# Design review: a helical minibinder against Ralstonia gluconokinase

The target was gluconokinase from Ralstonia, an enzyme that phosphorylates gluconate.

Target sequence: MQIHKVMVMGVAGCGKSTLAARLATALDAEWIEADDHTIDAGTALAAAPGNAVLACPALKRSDREQLRTAVPQLRIVYVDITLSDAIARGSARGRHLFAPSRVLSQFAILETPAGEPGVLQIPADQPVDTQVRQVLRWITEDTTRQDNDATQSEPV

The site comprised two helical stretches and their adjoining loops. The binder was a 68-residue miniprotein with three helices.

Starting binder sequence: PTPRELLRANPERFIRTIGRTLIGNLRSFRRKMERGEDPEKTEARLQIVLDGIIMVLELILEYIEENQ

A model of the two together, with the target as the first chain:
């Protein structure tokens, strides 16, 4: 049975913790939250004995490469959100966030993961149930691909 | 780090990345306004982007004046 290690990444306000919690339930996985310390996050993700879902901004390519070194099978879900939606979500939730400044900084830091291995990009403005289905389909599809060589001549 | 700190550390990268983000948002809002999509939401989001543009321009002008 294949163990899944998944990171949900994106800027503040994109909904990565909500998606990560839902994915952790769907995968019967450990749910890990990290803010910026990718070495510690990678160690925790690697050490989890079963499925694990990490919520982490992971805005720089170098941070994602450190995580991939620790977890070579890492699957990355990038939650894509506009600047204005990210700021609006911070304000609308009633949290006391200096969200415009922090969101601006995160967009200035962000190196989008386009073209990187093992990345699924999803829109933040989809319902979370739709996001979960997309991720699970992607994980299952890739697992099916990996098994095809071994099970090509076998029934379902 | 704050936007001011990022600008001072690498002005070209800051202006390029934030500039592309803000321009992309404005173009999206222009298209939504032209088609009449979600007018109340579009107006609210536009005000947020305008505030962001003002903040960024003020930071850039401050930086230029400090480095004259």
């Amino acid at each position: 049975m294949q163990i899944h290690k998944v990171m949900v990444m994106g800027v503040a306000g994109c909904g990565k913790s909500t998606l990560a919690a839902r994915l952790a339930t769907a995968l019967d996985a450990e749910w890990i939250e990290a803010d910026d310390h990718t070495i510690d996050a990678g160690t925790a993700l690697a050490a989890a004995p079963g499925n694990a879902v990490l919520a982490c901004p992971a805005l720089k390519r170098s941070d994602r490469e450190q995580l991939r070194t620790a977890v070579p099978q890492l699957r990355i879900v990038y939650v894509d959100i506009t600047l204005s939606d990210a700021i609006a979500r911070g304000s609308a939730r009633g949290r006391h966030l200096f969200a415009p400044s922090r969101v601006l900084s995160q967009f200035a830091i962000l190196e989008t993961p386009a073209g990187e291995p093992g990345v699924l990009q999803i829109p933040a403005d989809q319902p979370v149930d739709t996001q979960v289905r997309q991720v699970l389909r992607w994980i299952t599809e890739d697992t099916t691909r990996q098994d095809n060589d071994a099970t090509q001549s076998e029934p379902v | 780090p704050t936007p001011r700190e990022l600008l001072r550390a690498n002005p070209e990268r800051f202006i390029r990345t934030i500039g592309r983000t803000l321009i992309g948002n404005l173009r999206s809002f222009r298209r939504k306004m032209e088609r009449g999509e979600d007018p109340e939401k579009t107006e609210a989001r536009l005000q947020i982007v305008l505030d962001g543009i003002i903040m960024v321009l003020e930071l850039i002008l401050e930086y230029i004046e400090e480095n004259q």

On the target, one side of the site ran from Thr82 to Ala88 and the other from Ser101 to Glu111. Each step edited the best design so far, called the template, and was compared with it. Every structure described here, like every gain, loss or tie, was estimated by computation rather than measured.

## 1. Arginine 45 to lysine

Changing arginine 45 to lysine, in the binder's third helix, was expected to give a weaker binder. Arg45 had rested against the target's Ser84, Asp85 and Ala88 and formed a salt bridge with Asp85. The variant could not be placed reliably, so its contacts were unknown. Since lysine kept the charge, arginine's longer reach or broad guanidinium group may have mattered. Arg45 stayed.

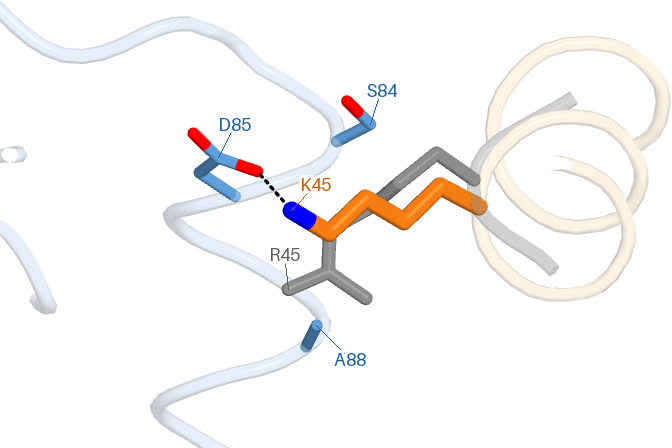
Arginine 45 to lysine, with the old side chain in gray, the new one in orange and target residues Ser84, Asp85 and Ala88 in blue. Here and below, any dashes link polar atoms that lie close in one sampled model; some don't hold up in repeat predictions, and the text doesn't count them.

## 2. Arginine 13 to phenylalanine

A much weaker binder was expected from arginine 13 to phenylalanine, in the second helix. Arg13 had made a hydrogen bond to the backbone of target Ile109 and a salt bridge with Glu111. A phenyl ring can do neither, a likely cause of the loss, although no dependable model of the new complex emerged. The edit was dropped.

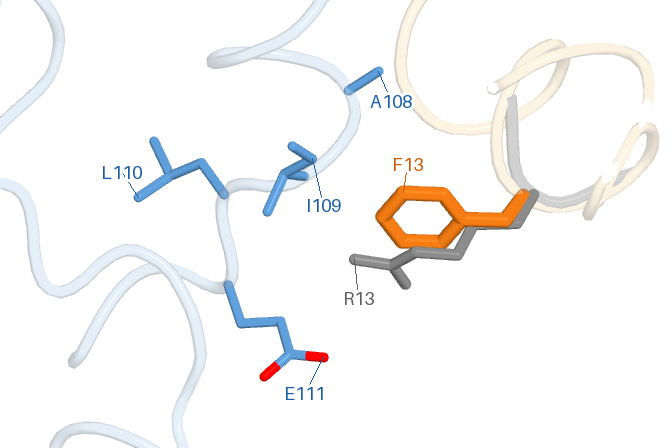
Arginine 13 to phenylalanine, overlaid on the template's pose beside target residues Ala108 to Glu111.

## 3. Leucine 6 to methionine

The edit of leucine 6 to methionine, in the first helix, was expected to weaken the binder greatly. Leu6 had lain against target Ser105 and Ile109, whereas the variant's binding position was uncertain. Methionine is also hydrophobic, but unbranched and more flexible, which suggested that leucine's shape counted. The template kept Leu6.

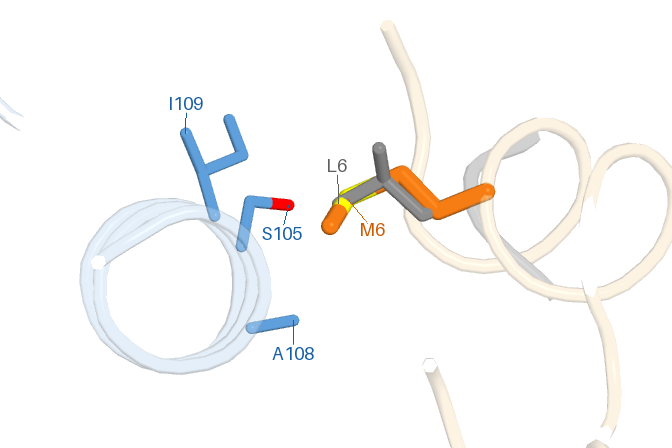
Leucine 6 to methionine, superimposed on the template's pose near target Ser105, Ala108 and Ile109.

## 4. Leucine 22 to histidine

With leucine 22 changed to histidine in the second helix, the design was expected to be a far weaker binder and was set aside. Leu22 had only grazed target Leu83, and the variant had no trustworthy placement, so contacts explained little. A polar ring may have been poorly tolerated near Leu83 or between the binder's own helices.

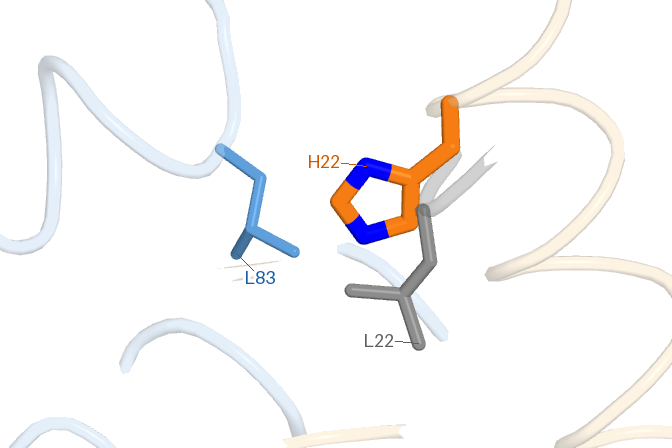
Leucine 22 to histidine, shown with target Leu83.

## 5. Asparagine 25 to aspartate

Editing asparagine 25 to aspartate, also in the second helix, was expected to produce a much stronger binder. Asn25 had hydrogen-bonded to both the side chain and the backbone of target Ser84. Asp25 preserved those bonds, added one to the backbone of Leu83 and settled against Thr82.

Leu83 and Ser84 lay at the start of a target helix, where backbone NH groups are typically free and a negative charge is welcome. A carboxylate, with two accepting oxygens, probably suited that spot better than an amide. This variant became the template.

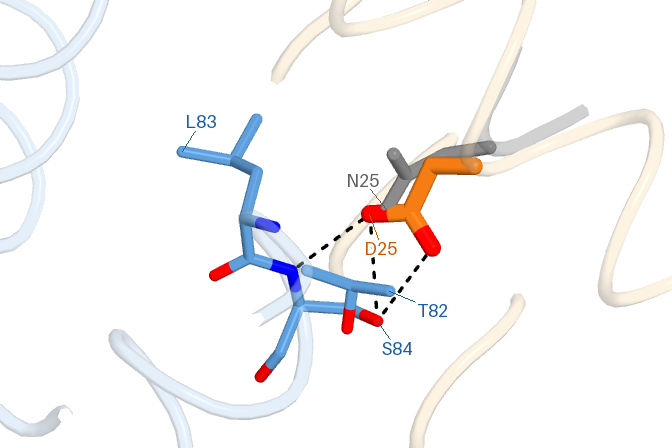
Asparagine 25 to aspartate beside target Thr82, Leu83 and Ser84.

## 6. Threonine 21 to isoleucine

Threonine 21 to isoleucine left expected binding about the same. In the template, this second-helix residue had contacted target Phe107. Isoleucine reached Leu83 as well, but the binder's Asp25 lost its hydrogen bond to the Leu83 backbone. The added nonpolar contact may have been offset by the missing polar one, and Thr21 was retained.

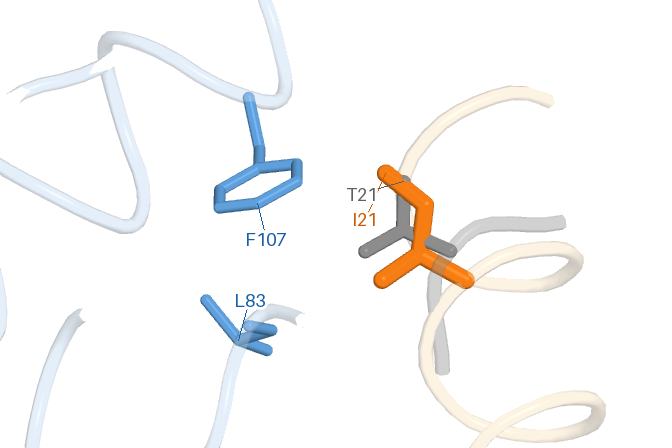
Threonine 21 to isoleucine with target Leu83 and Phe107.

## 7. Isoleucine 18 to arginine

The change of isoleucine 18 to arginine was expected to make a far weaker binder. From the second helix, Ile18 had covered a nonpolar patch formed by target Leu104, Phe107 and Ala108. No reliable arrangement was found for the variant, but burying a long, charged side chain there would plausibly be costly. The template was unchanged.

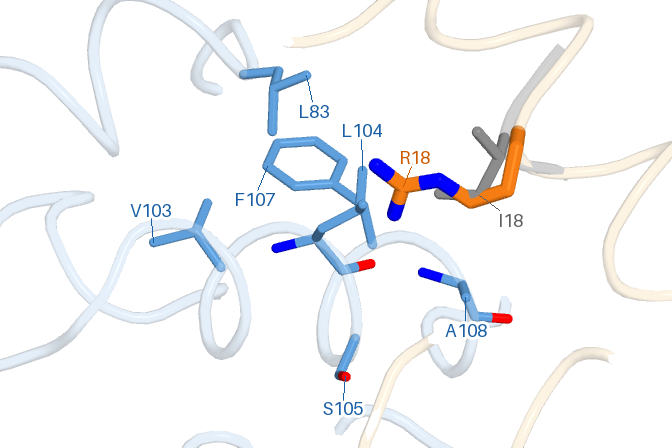
Isoleucine 18 to arginine, overlaid on the template's pose among target residues including Leu104, Phe107 and Ala108.

## 8. Isoleucine 18 to tyrosine and aspartate 25 to asparagine

This step combined isoleucine 18 to tyrosine with aspartate 25 to asparagine, and the result was expected to be a much weaker binder. Its contacts could not be assigned with confidence. Tyrosine may have crowded the target patch around Phe107, while asparagine undid the edit favored in step 5. That reversal alone could have explained a large drop, leaving tyrosine's share unknown. Neither edit was kept.

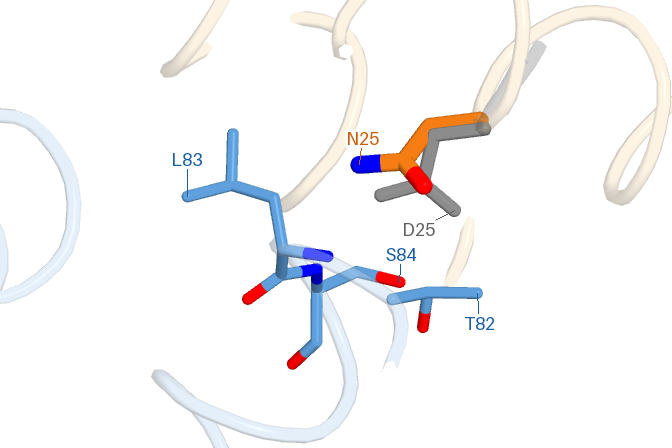
Aspartate 25 to asparagine, placed on the template's pose with target Thr82, Leu83 and Ser84.

## 9. Glycine 52 to valine

A much stronger binder was expected when glycine 52 was changed to valine in the third helix. Lacking a side chain, Gly52 had made no consistent contact with the target, whereas Val52 pressed against Leu104. Valine probably filled a gap beside this hydrophobic residue, and replacing a flexible glycine may also have steadied the helix. Val52 joined Asp25 in the template.

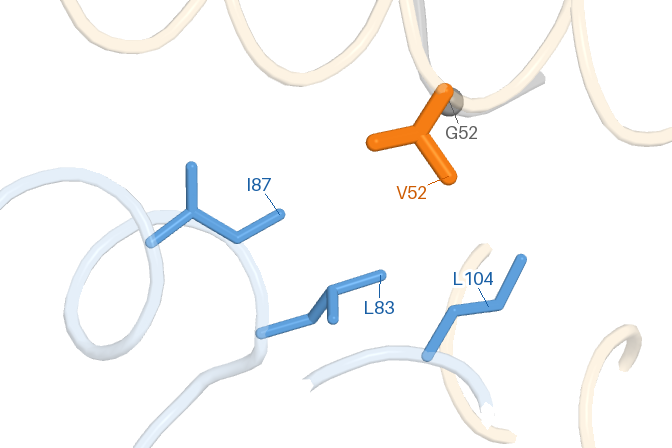
Glycine 52 to valine, shown with target Leu83, Ile87 and Leu104.

## 10. Isoleucine 18 to valine

Shortening isoleucine 18 to valine gave a design expected to bind about as well as the template. Val18 still met target Leu104 and Ala108 but no longer reached Phe107, and the binder's Thr17 lost contact with Ala108. The patch apparently tolerated a slightly smaller side chain that remained branched and nonpolar. With no clear gain, Ile18 stayed.

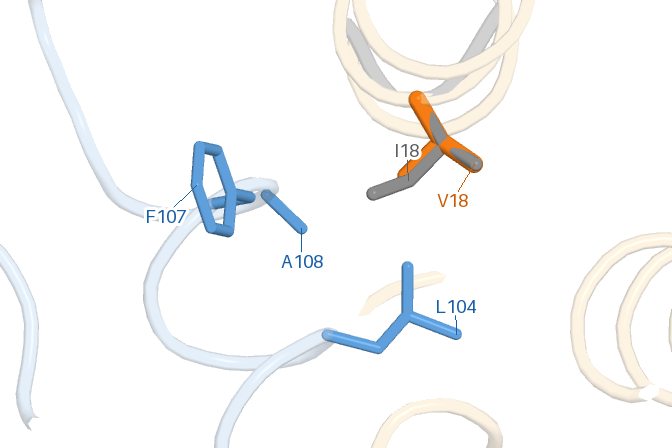
Isoleucine 18 to valine near target Leu104, Phe107 and Ala108.

## 11. Arginine 45 to glutamate

The variant carrying arginine 45 to glutamate was expected to be a weaker binder. The salt bridge to target Asp85 and the contact with Ala88 disappeared, and Glu45 merely brushed Ser84. A negative charge near Asp85 was probably unfavorable too. The binder's Asp25 gained a contact with Leu83, evidently too little to compensate, and the edit was discarded.

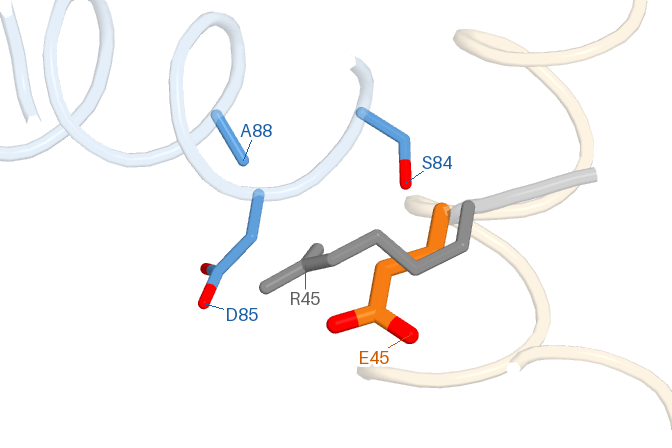
Arginine 45 to glutamate with target Ser84, Asp85 and Ala88.

## 12. Arginine 13 to tyrosine

Arginine 13 to tyrosine was expected to weaken the binder. In this template, Arg13 had hydrogen-bonded to the backbones of target Ala108 and Ile109 while pairing with Glu111. Tyr13 only skimmed the stretch from Ala108 to Glu111. A single neutral hydroxyl seemed a poor substitute for a charged group with several hydrogen-bond donors, and arginine remained.

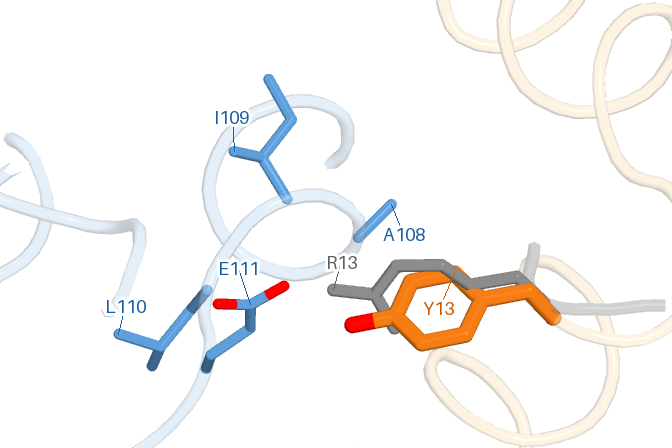
Arginine 13 to tyrosine alongside target Ala108, Ile109, Leu110 and Glu111.

## 13. Arginine 45 to tyrosine

For arginine 45 to tyrosine, the expectation was a weaker binder. Tyr45 lay against target Ser84 and Asp85 and hydrogen-bonded to Asp85, but gave up the salt bridge and the Ala88 contact. Together with the lysine and glutamate results, this suggested that the position benefited from both arginine's charge and its shape. The template kept Arg45.

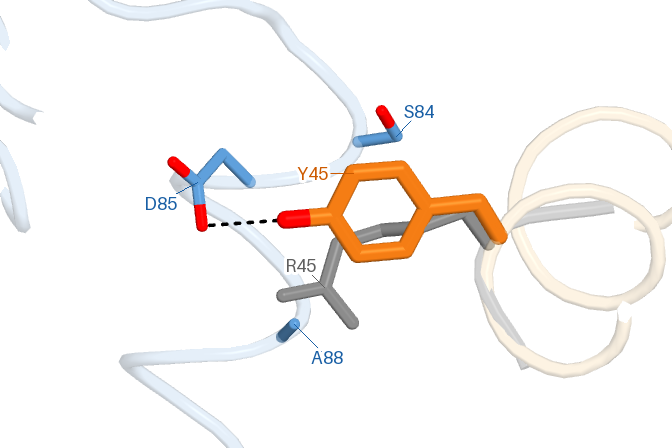
Arginine 45 to tyrosine beside target Ser84, Asp85 and Ala88.

## 14. Leucine 6 to lysine

Changing leucine 6 to lysine was expected to yield a far weaker binder. Lys6 held on to target Ile109 but lost Ser105, and the binder's Pro1 also came away from Ile109. As with methionine, a flexible, unbranched chain apparently failed to reproduce leucine's fit, this time with a charge beside a nonpolar surface. The edit was not carried forward.

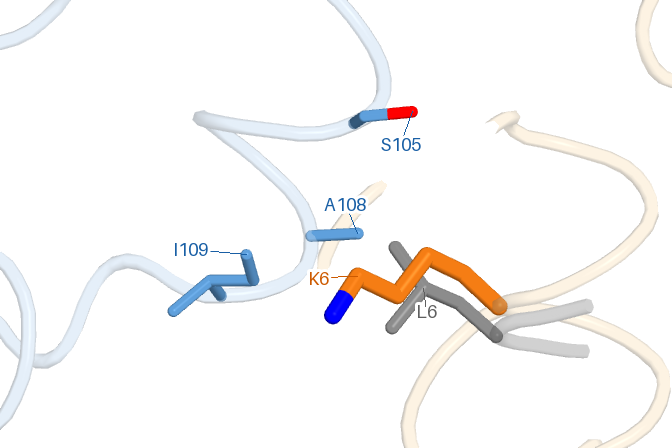
Leucine 6 to lysine with target Ser105, Ala108 and Ile109.

## 15. Serine 28 to isoleucine and phenylalanine 29 to isoleucine

Two second-helix edits, serine 28 to isoleucine and phenylalanine 29 to isoleucine, were together expected to make a stronger binder. Neither original residue had touched the target consistently. Ile28 now made a glancing contact with target Thr82, and Ile29 with Ser84. Such light contacts hardly explained the gain, which may have involved the stability or packing of the binder's helix. Neither edit could be credited alone, and both entered the template.

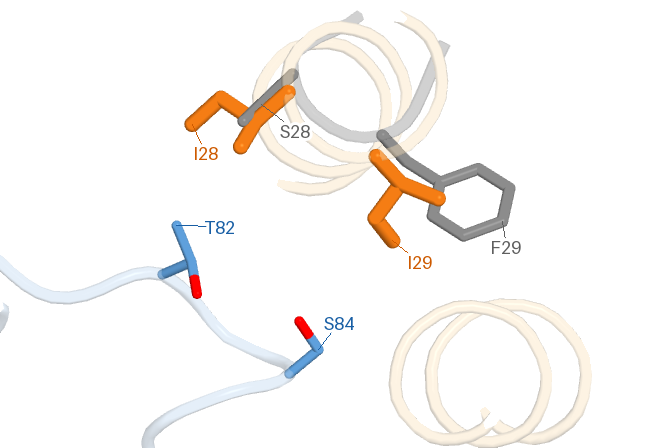
Serine 28 to isoleucine and phenylalanine 29 to isoleucine near target Thr82 and Ser84.

## 16. Aspartate 25 to tyrosine

A far weaker binder was expected from aspartate 25 to tyrosine. Tyr25 still touched target Thr82 but made none of aspartate's hydrogen bonds to Leu83 and Ser84. Elsewhere, the binder's Thr21, Leu22 and Arg45 lost their respective contacts with Phe107, Leu83 and Ala88, suggesting that the bulky ring had pushed the surfaces apart. Asp25 was retained.

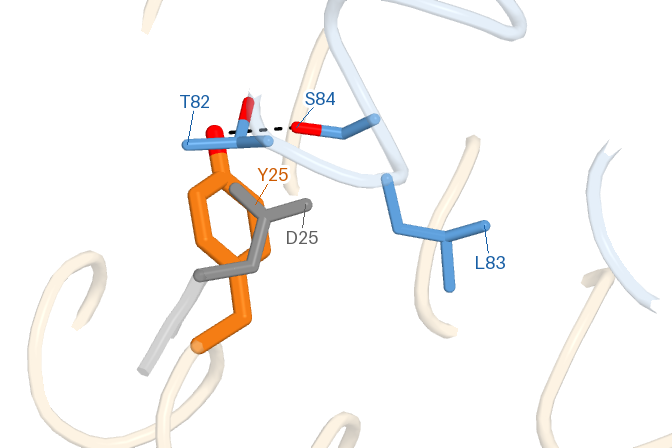
Aspartate 25 to tyrosine with target Thr82, Leu83 and Ser84.

## 17. Leucine 22 to lysine

After the edit of leucine 22 to lysine, the design was expected to be a much weaker binder. Leu22 had by now been resting against target Leu83, whereas Lys22 hydrogen-bonded to Ser105, across the site. The binder's Val52 and Val56 lost Leu104, and Arg45 lost Ala88, pointing to a shifted binding position. Like the histidine result, this implied a need for a nonpolar residue, and Leu22 stayed.

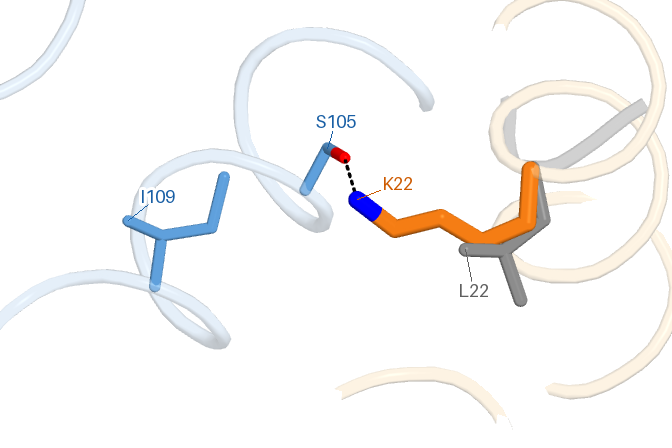
Leucine 22 to lysine, with the template overlaid on the variant's pose near target Ser105 and Ile109.

## 18. Isoleucine 28 to leucine

Isoleucine 28 to leucine was expected to make the binder neither appreciably stronger nor weaker. Both side chains only just reached target Thr82, so the position of the branch seemed to matter little at this edge of the interface. The template kept Ile28.

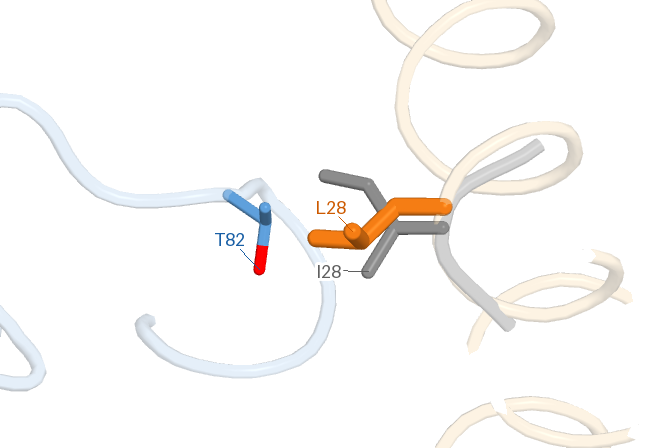
Isoleucine 28 to leucine beside target Thr82.

## The resulting design and the target's preferences

The best design overall was the template from step 15, expected to be a much stronger binder than the start. It carried Asp25, Ile28, Ile29 and Val52, and its interface was predicted with confidence.

Final binder sequence: PTPRELLRANPERFIRTIGRTLIGDLRIIRRKMERGEDPEKTEARLQIVLDVIIMVLELILEYIEENQ

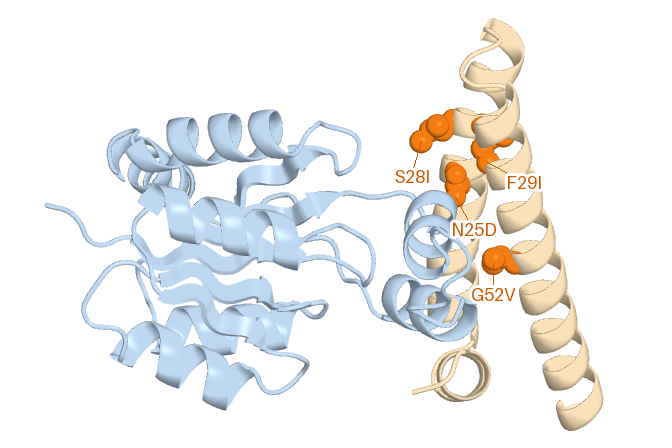
The whole final complex, with the target in pale blue, the binder in pale orange and side chains that differ from the start as orange spheres.

The predictions favored a nonpolar center flanked by specific polar contacts. In the center, the binder's Ile18, Leu22, Val52, Met55 and Val56 together covered target Leu83, Leu104, Phe107 and Ala108, while Ile48 met Ile87. Branched aliphatic side chains fared best among those tried: isoleucine or valine at 18, leucine at 22, valine over glycine at 52, and leucine at 6, against target Ser105 and Ile109.

Around that center, the models preferred aspartate at binder position 25, bonded to the start of the target's Leu83 helix, and arginine at 45, paired with Asp85. They also preferred arginine at 13 for the backbone of Ala108 and Ile109, although its earlier salt bridge to Glu111 was absent from the final model. Binder positions 21 and 28 allowed some latitude, and the isoleucines at 28 and 29 were supported only as a pair.

The predictions argued against charged or polar replacements at 6, 18 and 22, and against aromatic rings in place of the polar anchors at 13, 25 and 45. Even mild swaps, such as methionine at 6 or lysine at 45, lowered expected binding, so this site appeared to want the shape of a side chain matched along with its chemistry.